The surface this binder covers combines short helices, loops and the side of a β-sheet, with exposed aliphatic and aromatic side chains lying among charged ones. It belongs to Rpo5, a subunit of archaeal DNA-directed RNA polymerase.

Target sequence: MAEEAKKVDVLKHFLVPQHQILTKEEAQKLLETYNISPLQLPVILATDPVVKTIGAKPGDIIKITRKGKLGQTFYYRRVV

The starting design is a helical minibinder of 78 residues: SDDEEDITEEDMDIIASAIMDGMDAAAEAAKGGGKIPPALRKLHKNPKEQAEETMKKLEKEYPKLAKKVKKKIAKKKR

Computed backbone of the complex, before any changes:
Amino acid sequence: MAEEAKKVDVLKHFLVPQHQILTKEEAQKLLETYNISPLQLPVILATDPVVKTIGAKPGDIIKITRKGKLGQTFYYRRVV
Amino acid sequence: SDDEEDITEEDMDIIASAIMDGMDAAAEAAKGGGKIPPALRKLHKNPKEQAEETMKKLEKEYPKLAKKVKKKIAKKKR
């Protein structure tokens, strides 16, 4: 029989929004789009449990995608 | 539910941190005294309502887990 997915993983998928580490190109486009430096972004600690889980490191920019009534929205954090 | 018994403290930390991040996103974006452009700051206002909606769904579907997550969130703020 195929191994079933753990129930806790399904719940985490539902409860934890997607965190994506931006590539260098994506990060540059973000900064140019809003005309900002990386230091202007709100921060998230490298010790944050989700940050550790995805392997993000200080200096990375993370795009967080949440689902709501009107569809997906996203926001950005800089890992420190 | 069996789901709640499988959840480790590490998983609870992940869940609690993700919910807290959404609830605090607007305040974190505002701390720079208006340094962030209005369009970007506006994006950081959406996560609070979505995190609250997620928490309400959790409370409805998994009340025991929701209680544990609330406890974890309260601990992190202290």
């Amino acid at each position: 029989m195929a191994e079933e997915a753990k129930k806790v993983d399904v719940l985490k998928h539902f409860l934890v929004p997607q965190h994506q580490i931006l590539t260098k190109e994506e990060a540059q486009k973000l900064l140019e789009t809003y005309n900002i430096s990386p230091l202007q972004l709100p921060v998230i600690l490298a010790t944050d449990p989700v940050v550790k889980t995805i392997g993000a490191k200080p200096g990375d920019i993370i795009k967080i995608t949440r689902k709501g009534k009107l569809g997906q929205t996203f926001y950005y954090r800089r890992v420190v | 539910s069996d789901d709640e018994e499988d959840i480790t403290e590490e998983d609870m930390d992940i869940i609690a941190s993700a919910i807290m991040d959404g609830m605090d996103a607007a305040a974190e974006a505002a701390k720079g005294g208006g340094k962030i452009p209005p369009a970007l700051r506006k994006l950081h206002k959406n996560p609070k309502e979505q995190a609250e909606e997620t928490m309400k769904k959790l409370e409805k579907e998994y009340p025991k887990l929701a209680k544990k997550v609330k406890k974890k969130i309260a601990k992190k703020k202290r």

All structures and binding effects described here are computed predictions, not experimental findings. Each candidate makes one substitution in the baseline, meaning the best design so far, and is compared with it.

As for G22P, in helix 1, the binder is predicted to end up binding better. Proline, like glycine, only grazes the target's Arg66 and Tyr75. Nearby, binder Ala25 gains packing against target Arg77, and binder Glu28 against target Pro42 and Val43, while some contacts earlier in the helix disappear. Proline restricts the backbone, so it may work by adjusting how the helix lies. G22P is carried forward.

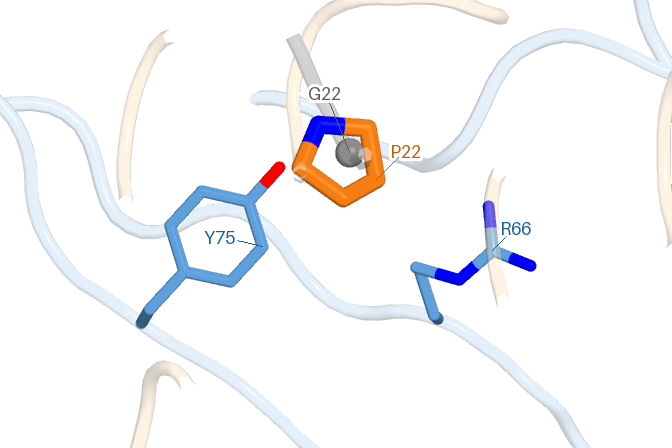
G22P beside target Arg66 and Tyr75, with the old side chain gray, the new one orange and target residues blue. The close-ups each come from a single predicted structure, whose polar contacts are dashed; the description keeps to bonds found in a majority of the models.

Introducing A25K is expected to lower binding sharply. Alanine at this helix 1 position rests against the target's Tyr75 and Arg77, whereas the lysine variant cannot be placed reliably on the target. A long, positive side chain probably suits neither the tight space nor the neighboring arginine. Alanine stays.

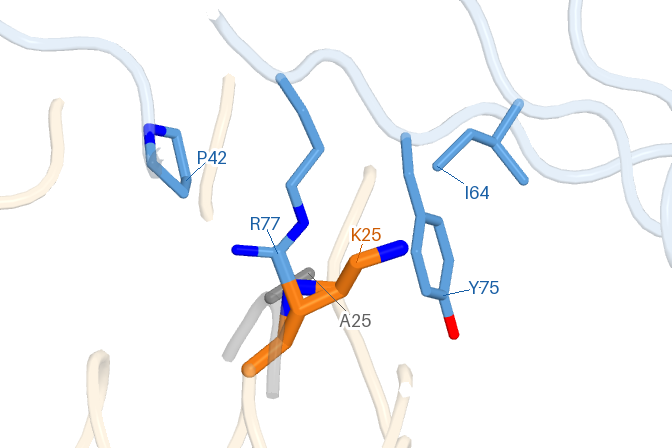
A25K with target Pro42, Ile64, Tyr75 and Arg77.

With D21S in place, the binder underperforms the baseline in the predictions. The aspartate in helix 1 forms a salt bridge with target Arg77 and both packs against and hydrogen-bonds to target Tyr75. Serine offers only a hydrogen bond to that arginine, suggesting that it is too short, or lacks the charge, to serve both partners. The candidate is set aside.

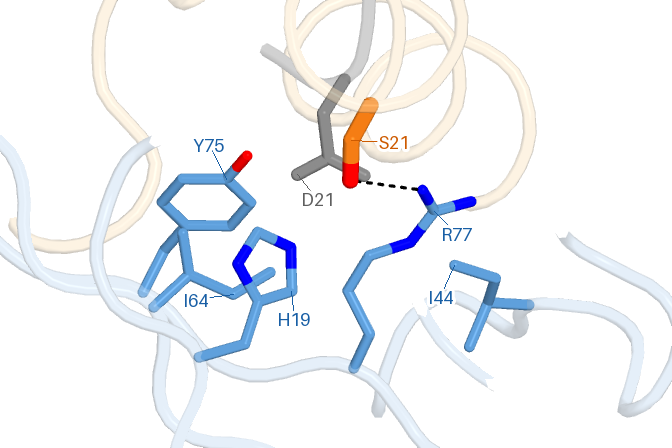
D21S with target residues including Tyr75 and Arg77.

The computed binding outcome for I36L, relative to the baseline, is a gain. Isoleucine in this binder loop merely brushes the target's Gln40, while leucine settles against it. Packing on target Tyr76 also passes from binder Leu43 to binder Leu40. Leucine branches farther from the backbone, which may give the same hydrophobic bulk a better fit. I36L joins the baseline.

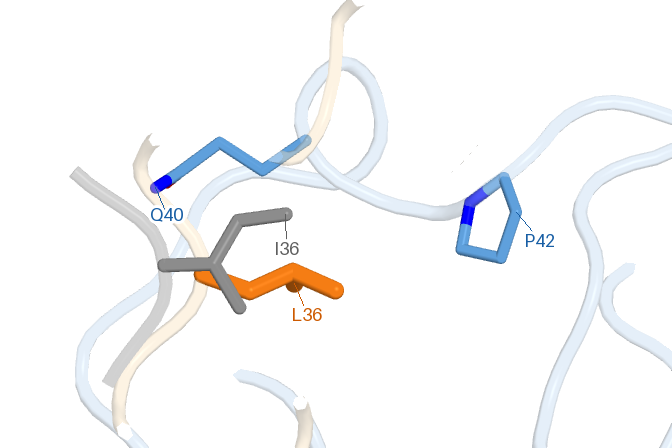
I36L near target Gln40 and Pro42.

Introducing P47N into the binder greatly decreases its predicted affinity. The proline, at the start of helix 3, has no consistent target partner in the baseline. Asparagine hydrogen-bonds to target Arg66 and Thr73 and lies against target Arg66 and Tyr75. However, helix 1 contacts rearrange, with binder Ile15 leaving target Leu11 and binder Glu28 leaving target Val43. Proline's rigidity may be worth more than the added bonds, and it is retained.

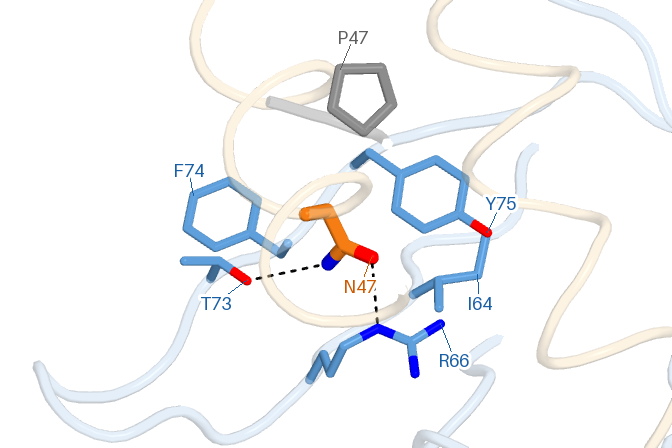
P47N with target Arg66, Thr73 and Tyr75, the old binder superimposed on the new pose.

As for K57I, the modelled binder ends up binding worse. Both side chains pack from helix 3 onto the target's Phe14, but binder Thr54 loses its hydrogen bond to target Arg66, and binder Leu58 parts from target Leu15. The stiff, β-branched isoleucine perhaps unseats this stretch of helix. The baseline keeps lysine.

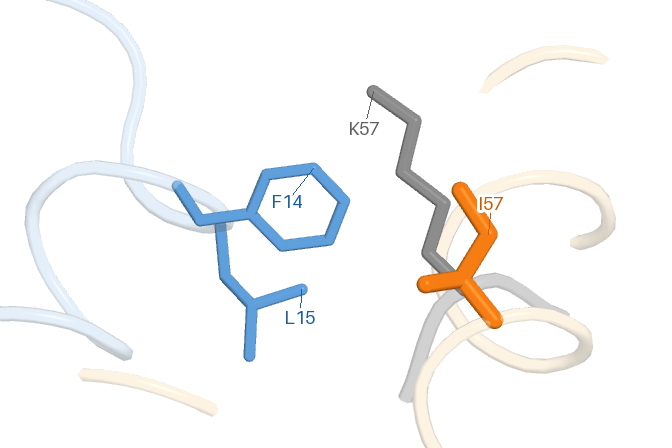
K57I beside target Phe14 and Leu15.

Introducing H44Y is predicted to raise binding. In the baseline, this helix 2 histidine leans on target Tyr75. Tyrosine keeps that contact, reaches target Pro42 and hydrogen-bonds to the backbone of target Tyr76, restoring interactions that histidine makes in the starting design. Binder Leu43 also regains target Tyr76. The longer, hydroxyl-tipped side chain plausibly spans the gap more easily. H44Y is adopted.

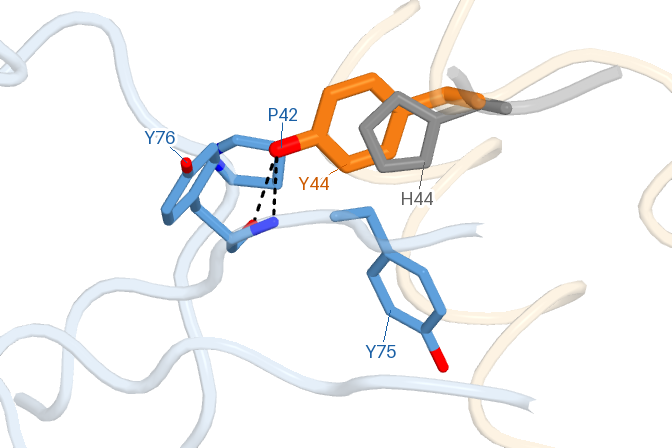
H44Y with target Pro42, Tyr75 and Tyr76.

With P47N in place on this updated design, the binder is computed to underperform the baseline. Where proline has no lasting contact, asparagine now hydrogen-bonds to the target's Thr73 and Phe74 backbone and touches its Tyr75. Binder Ile15 and Glu28 lose the same partners as before, and binder Ile7 leaves target Val8. Local bonds again seem to come at the expense of packing elsewhere, and proline remains.

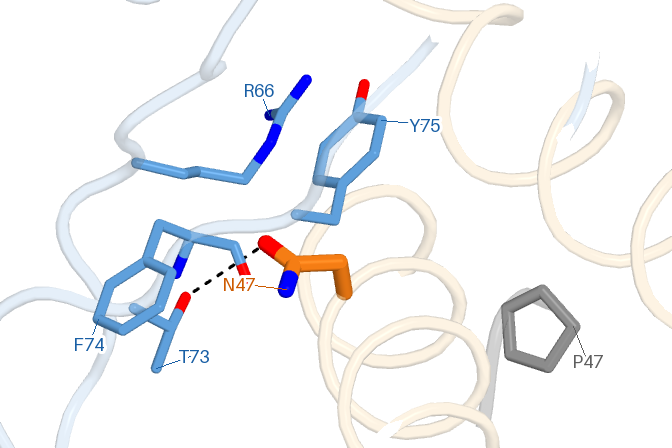
P47N with target Arg66, Thr73, Phe74 and Tyr75, the old binder overlaid on the new pose.

The predicted outcome for D24E, set against the baseline, is a wash. Aspartate at this helix 1 position hardly reaches target Arg77, and the longer glutamate brings its negative charge near target Asp48. Any repulsion appears to cost little, perhaps because the position is peripheral. The substitution is not kept.

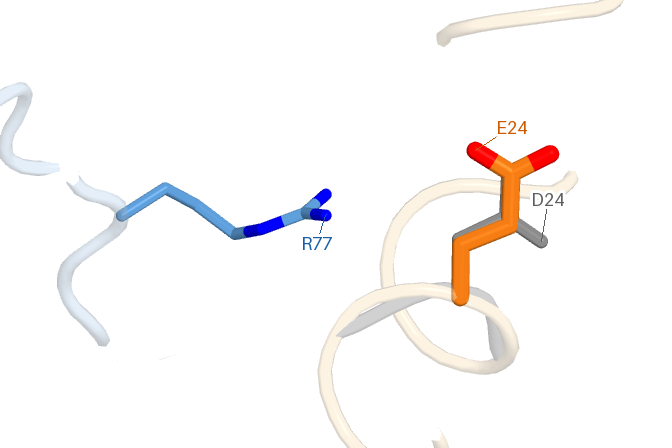
D24E near target Arg77.

Introducing D21N into the binder decreases its modelled affinity by a wide margin. Asparagine gives up aspartate's salt bridge to target Arg77 and its hold on target Tyr75, leaving a backbone hydrogen bond with the arginine. Binder Ile15 also loses target Leu15. Removing a negative charge near target Asp48 evidently does not compensate. Since asparagine is nearly the same size and serine also falls short, the carboxylate probably matters. Aspartate is retained.

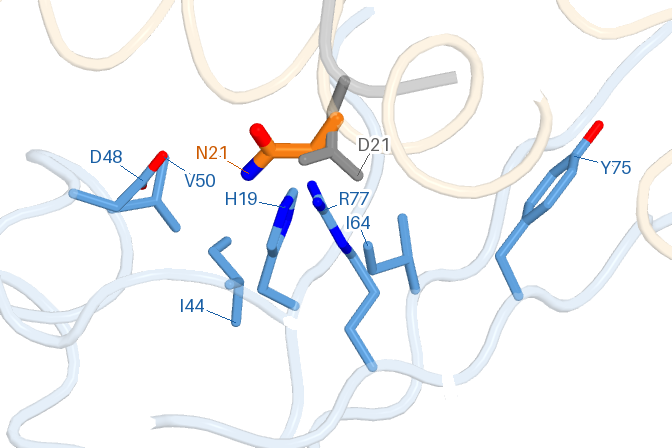
D21N with target residues including Asp48, Tyr75 and Arg77.

With K75A in place, the binder matches the baseline in predicted binding. Neither lysine nor alanine at this helix 4 position makes a persistent contact with the target, which likely explains the indifference. The baseline is unchanged.

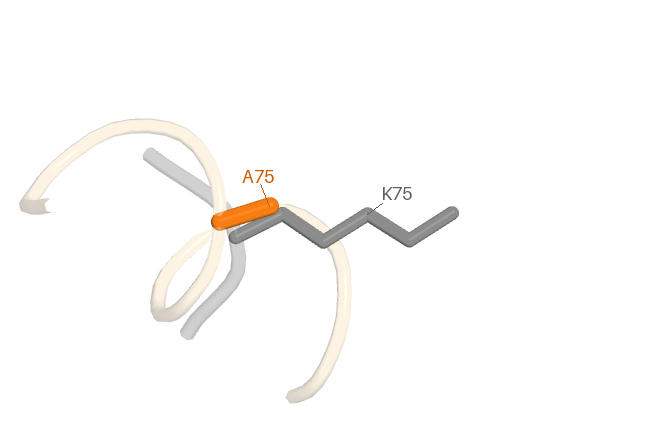
K75A, with no target residue close enough to be drawn.

For A51G, the computed outcome against the baseline is a loss. Neither residue engages the target steadily, and the shifts elsewhere, including binder Ile7 leaving target Val8, offer no clear explanation. Glycine favors helices less than alanine does and may loosen helix 3. Alanine is kept.

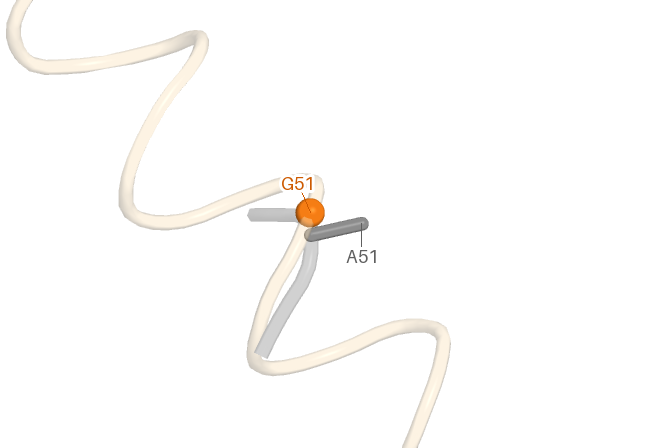
A51G, with no target residue near enough to appear.

As for Y44F, the binder is expected to end up binding far worse. Phenylalanine still sits against the target's Pro42 and Tyr75, but the hydrogen bond to the backbone of target Tyr76 is gone, as is binder Leu43's packing on that residue. The two side chains differ only by a hydroxyl, which points to that group as an important anchor. Tyrosine stays.

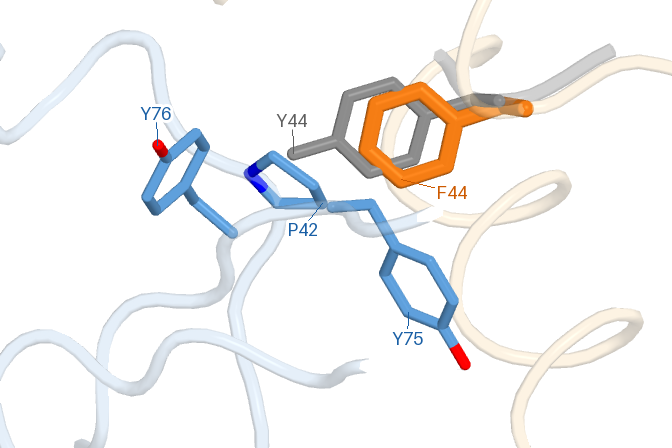
Y44F with target Pro42, Tyr75 and Tyr76.

Introducing Y44L lowers predicted binding steeply. Leucine preserves the contact with target Tyr75 but loses both target Pro42 and the hydrogen bond to the target backbone. Taken with the phenylalanine result, this suggests that hydrophobic bulk alone is insufficient here. The candidate is dropped.

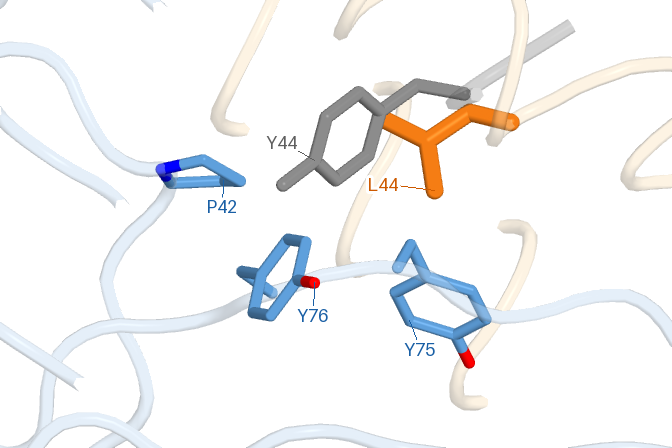
Y44L beside target Pro42, Tyr75 and Tyr76.

With Q50D in place, the modelled binder falls behind the baseline. Both helix 3 residues pack against target Arg66 and share a backbone hydrogen bond with it, but aspartate replaces glutamine's side-chain hydrogen bond with a salt bridge. Binder Glu61 meanwhile loses target Phe14. The charge pair may not repay the cost of shedding water, and aspartate is also a poorer helix former. Glutamine remains.

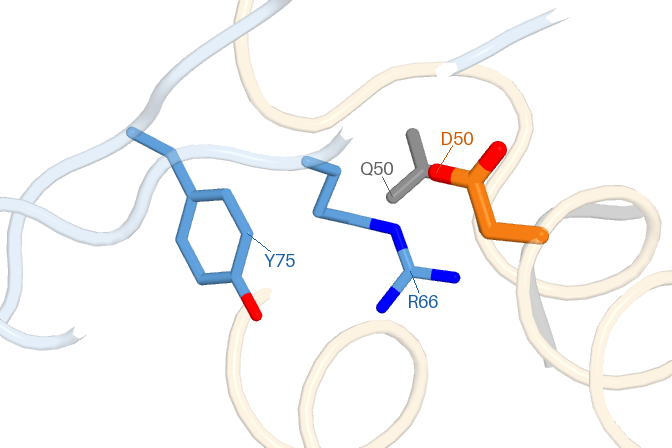
Q50D near target Arg66 and Tyr75.

The predicted binding outcome for I15E, compared with the baseline, is a large loss. Isoleucine in helix 1 nestles against the target's Leu11 and Leu15, while the glutamate variant has no dependable bound arrangement. Pressing a charge onto this hydrophobic patch is the likely problem, and the substitution is rejected.

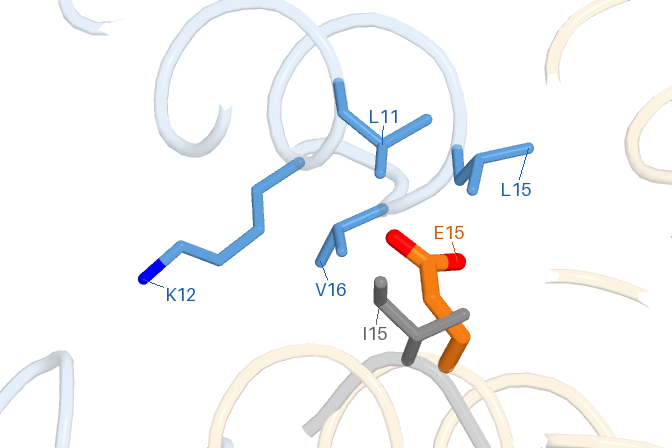
I15E with target Leu11, Lys12, Leu15 and Val16, the variant superimposed on the earlier design's pose.

The best design overall is G22P/I36L/H44Y. It is predicted to bind far better than the start, and its interface is modelled with confidence.

Final sequence: SDDEEDITEEDMDIIASAIMDPMDAAAEAAKGGGKLPPALRKLYKNPKEQAEETMKKLEKEYPKLAKKVKKKIAKKKR

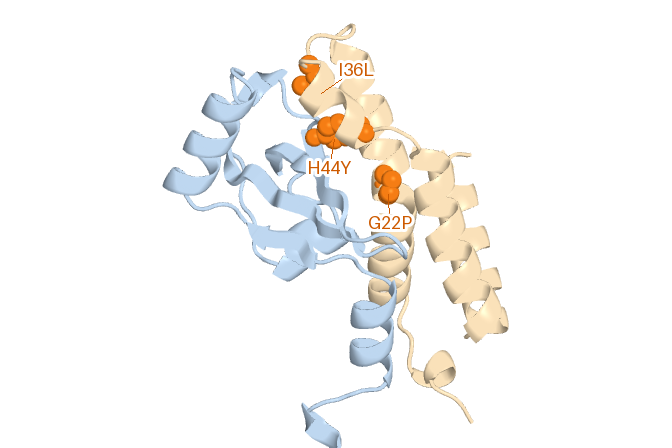
The whole final complex, with the target pale blue, the binder pale orange and the side chains that differ from the start as orange spheres.

Against this target, the predictions favor a binder with precise polar anchors amid hydrophobic packing. Binder Asp21 supplies a carboxylate for target Tyr75 and Arg77. Binder Tyr44 supplies a ring for target Pro42 and Tyr75, plus a hydroxyl for the backbone of target Tyr76. Around them, the favored binder residues are hydrophobic Ile15 against target Leu11 and Leu15, small Ala25 against target Tyr75 and Arg77, Leu36 against target Gln40, neutral Gln50 at target Arg66, and flexible Lys57 along target Phe14. Binder Pro22, Pro47 and Ala51 are preferred despite little direct contact, probably because they shape the backbone.

The changes to avoid in the binder, by these predictions, are neutralizing position 21, replacing the tyrosine at 44 with a purely hydrophobic residue, and putting a charged side chain at 15 or a long, positive one at 25. An added hydrogen bond or salt bridge, as at 47 or 50, is best judged by what happens across the whole interface.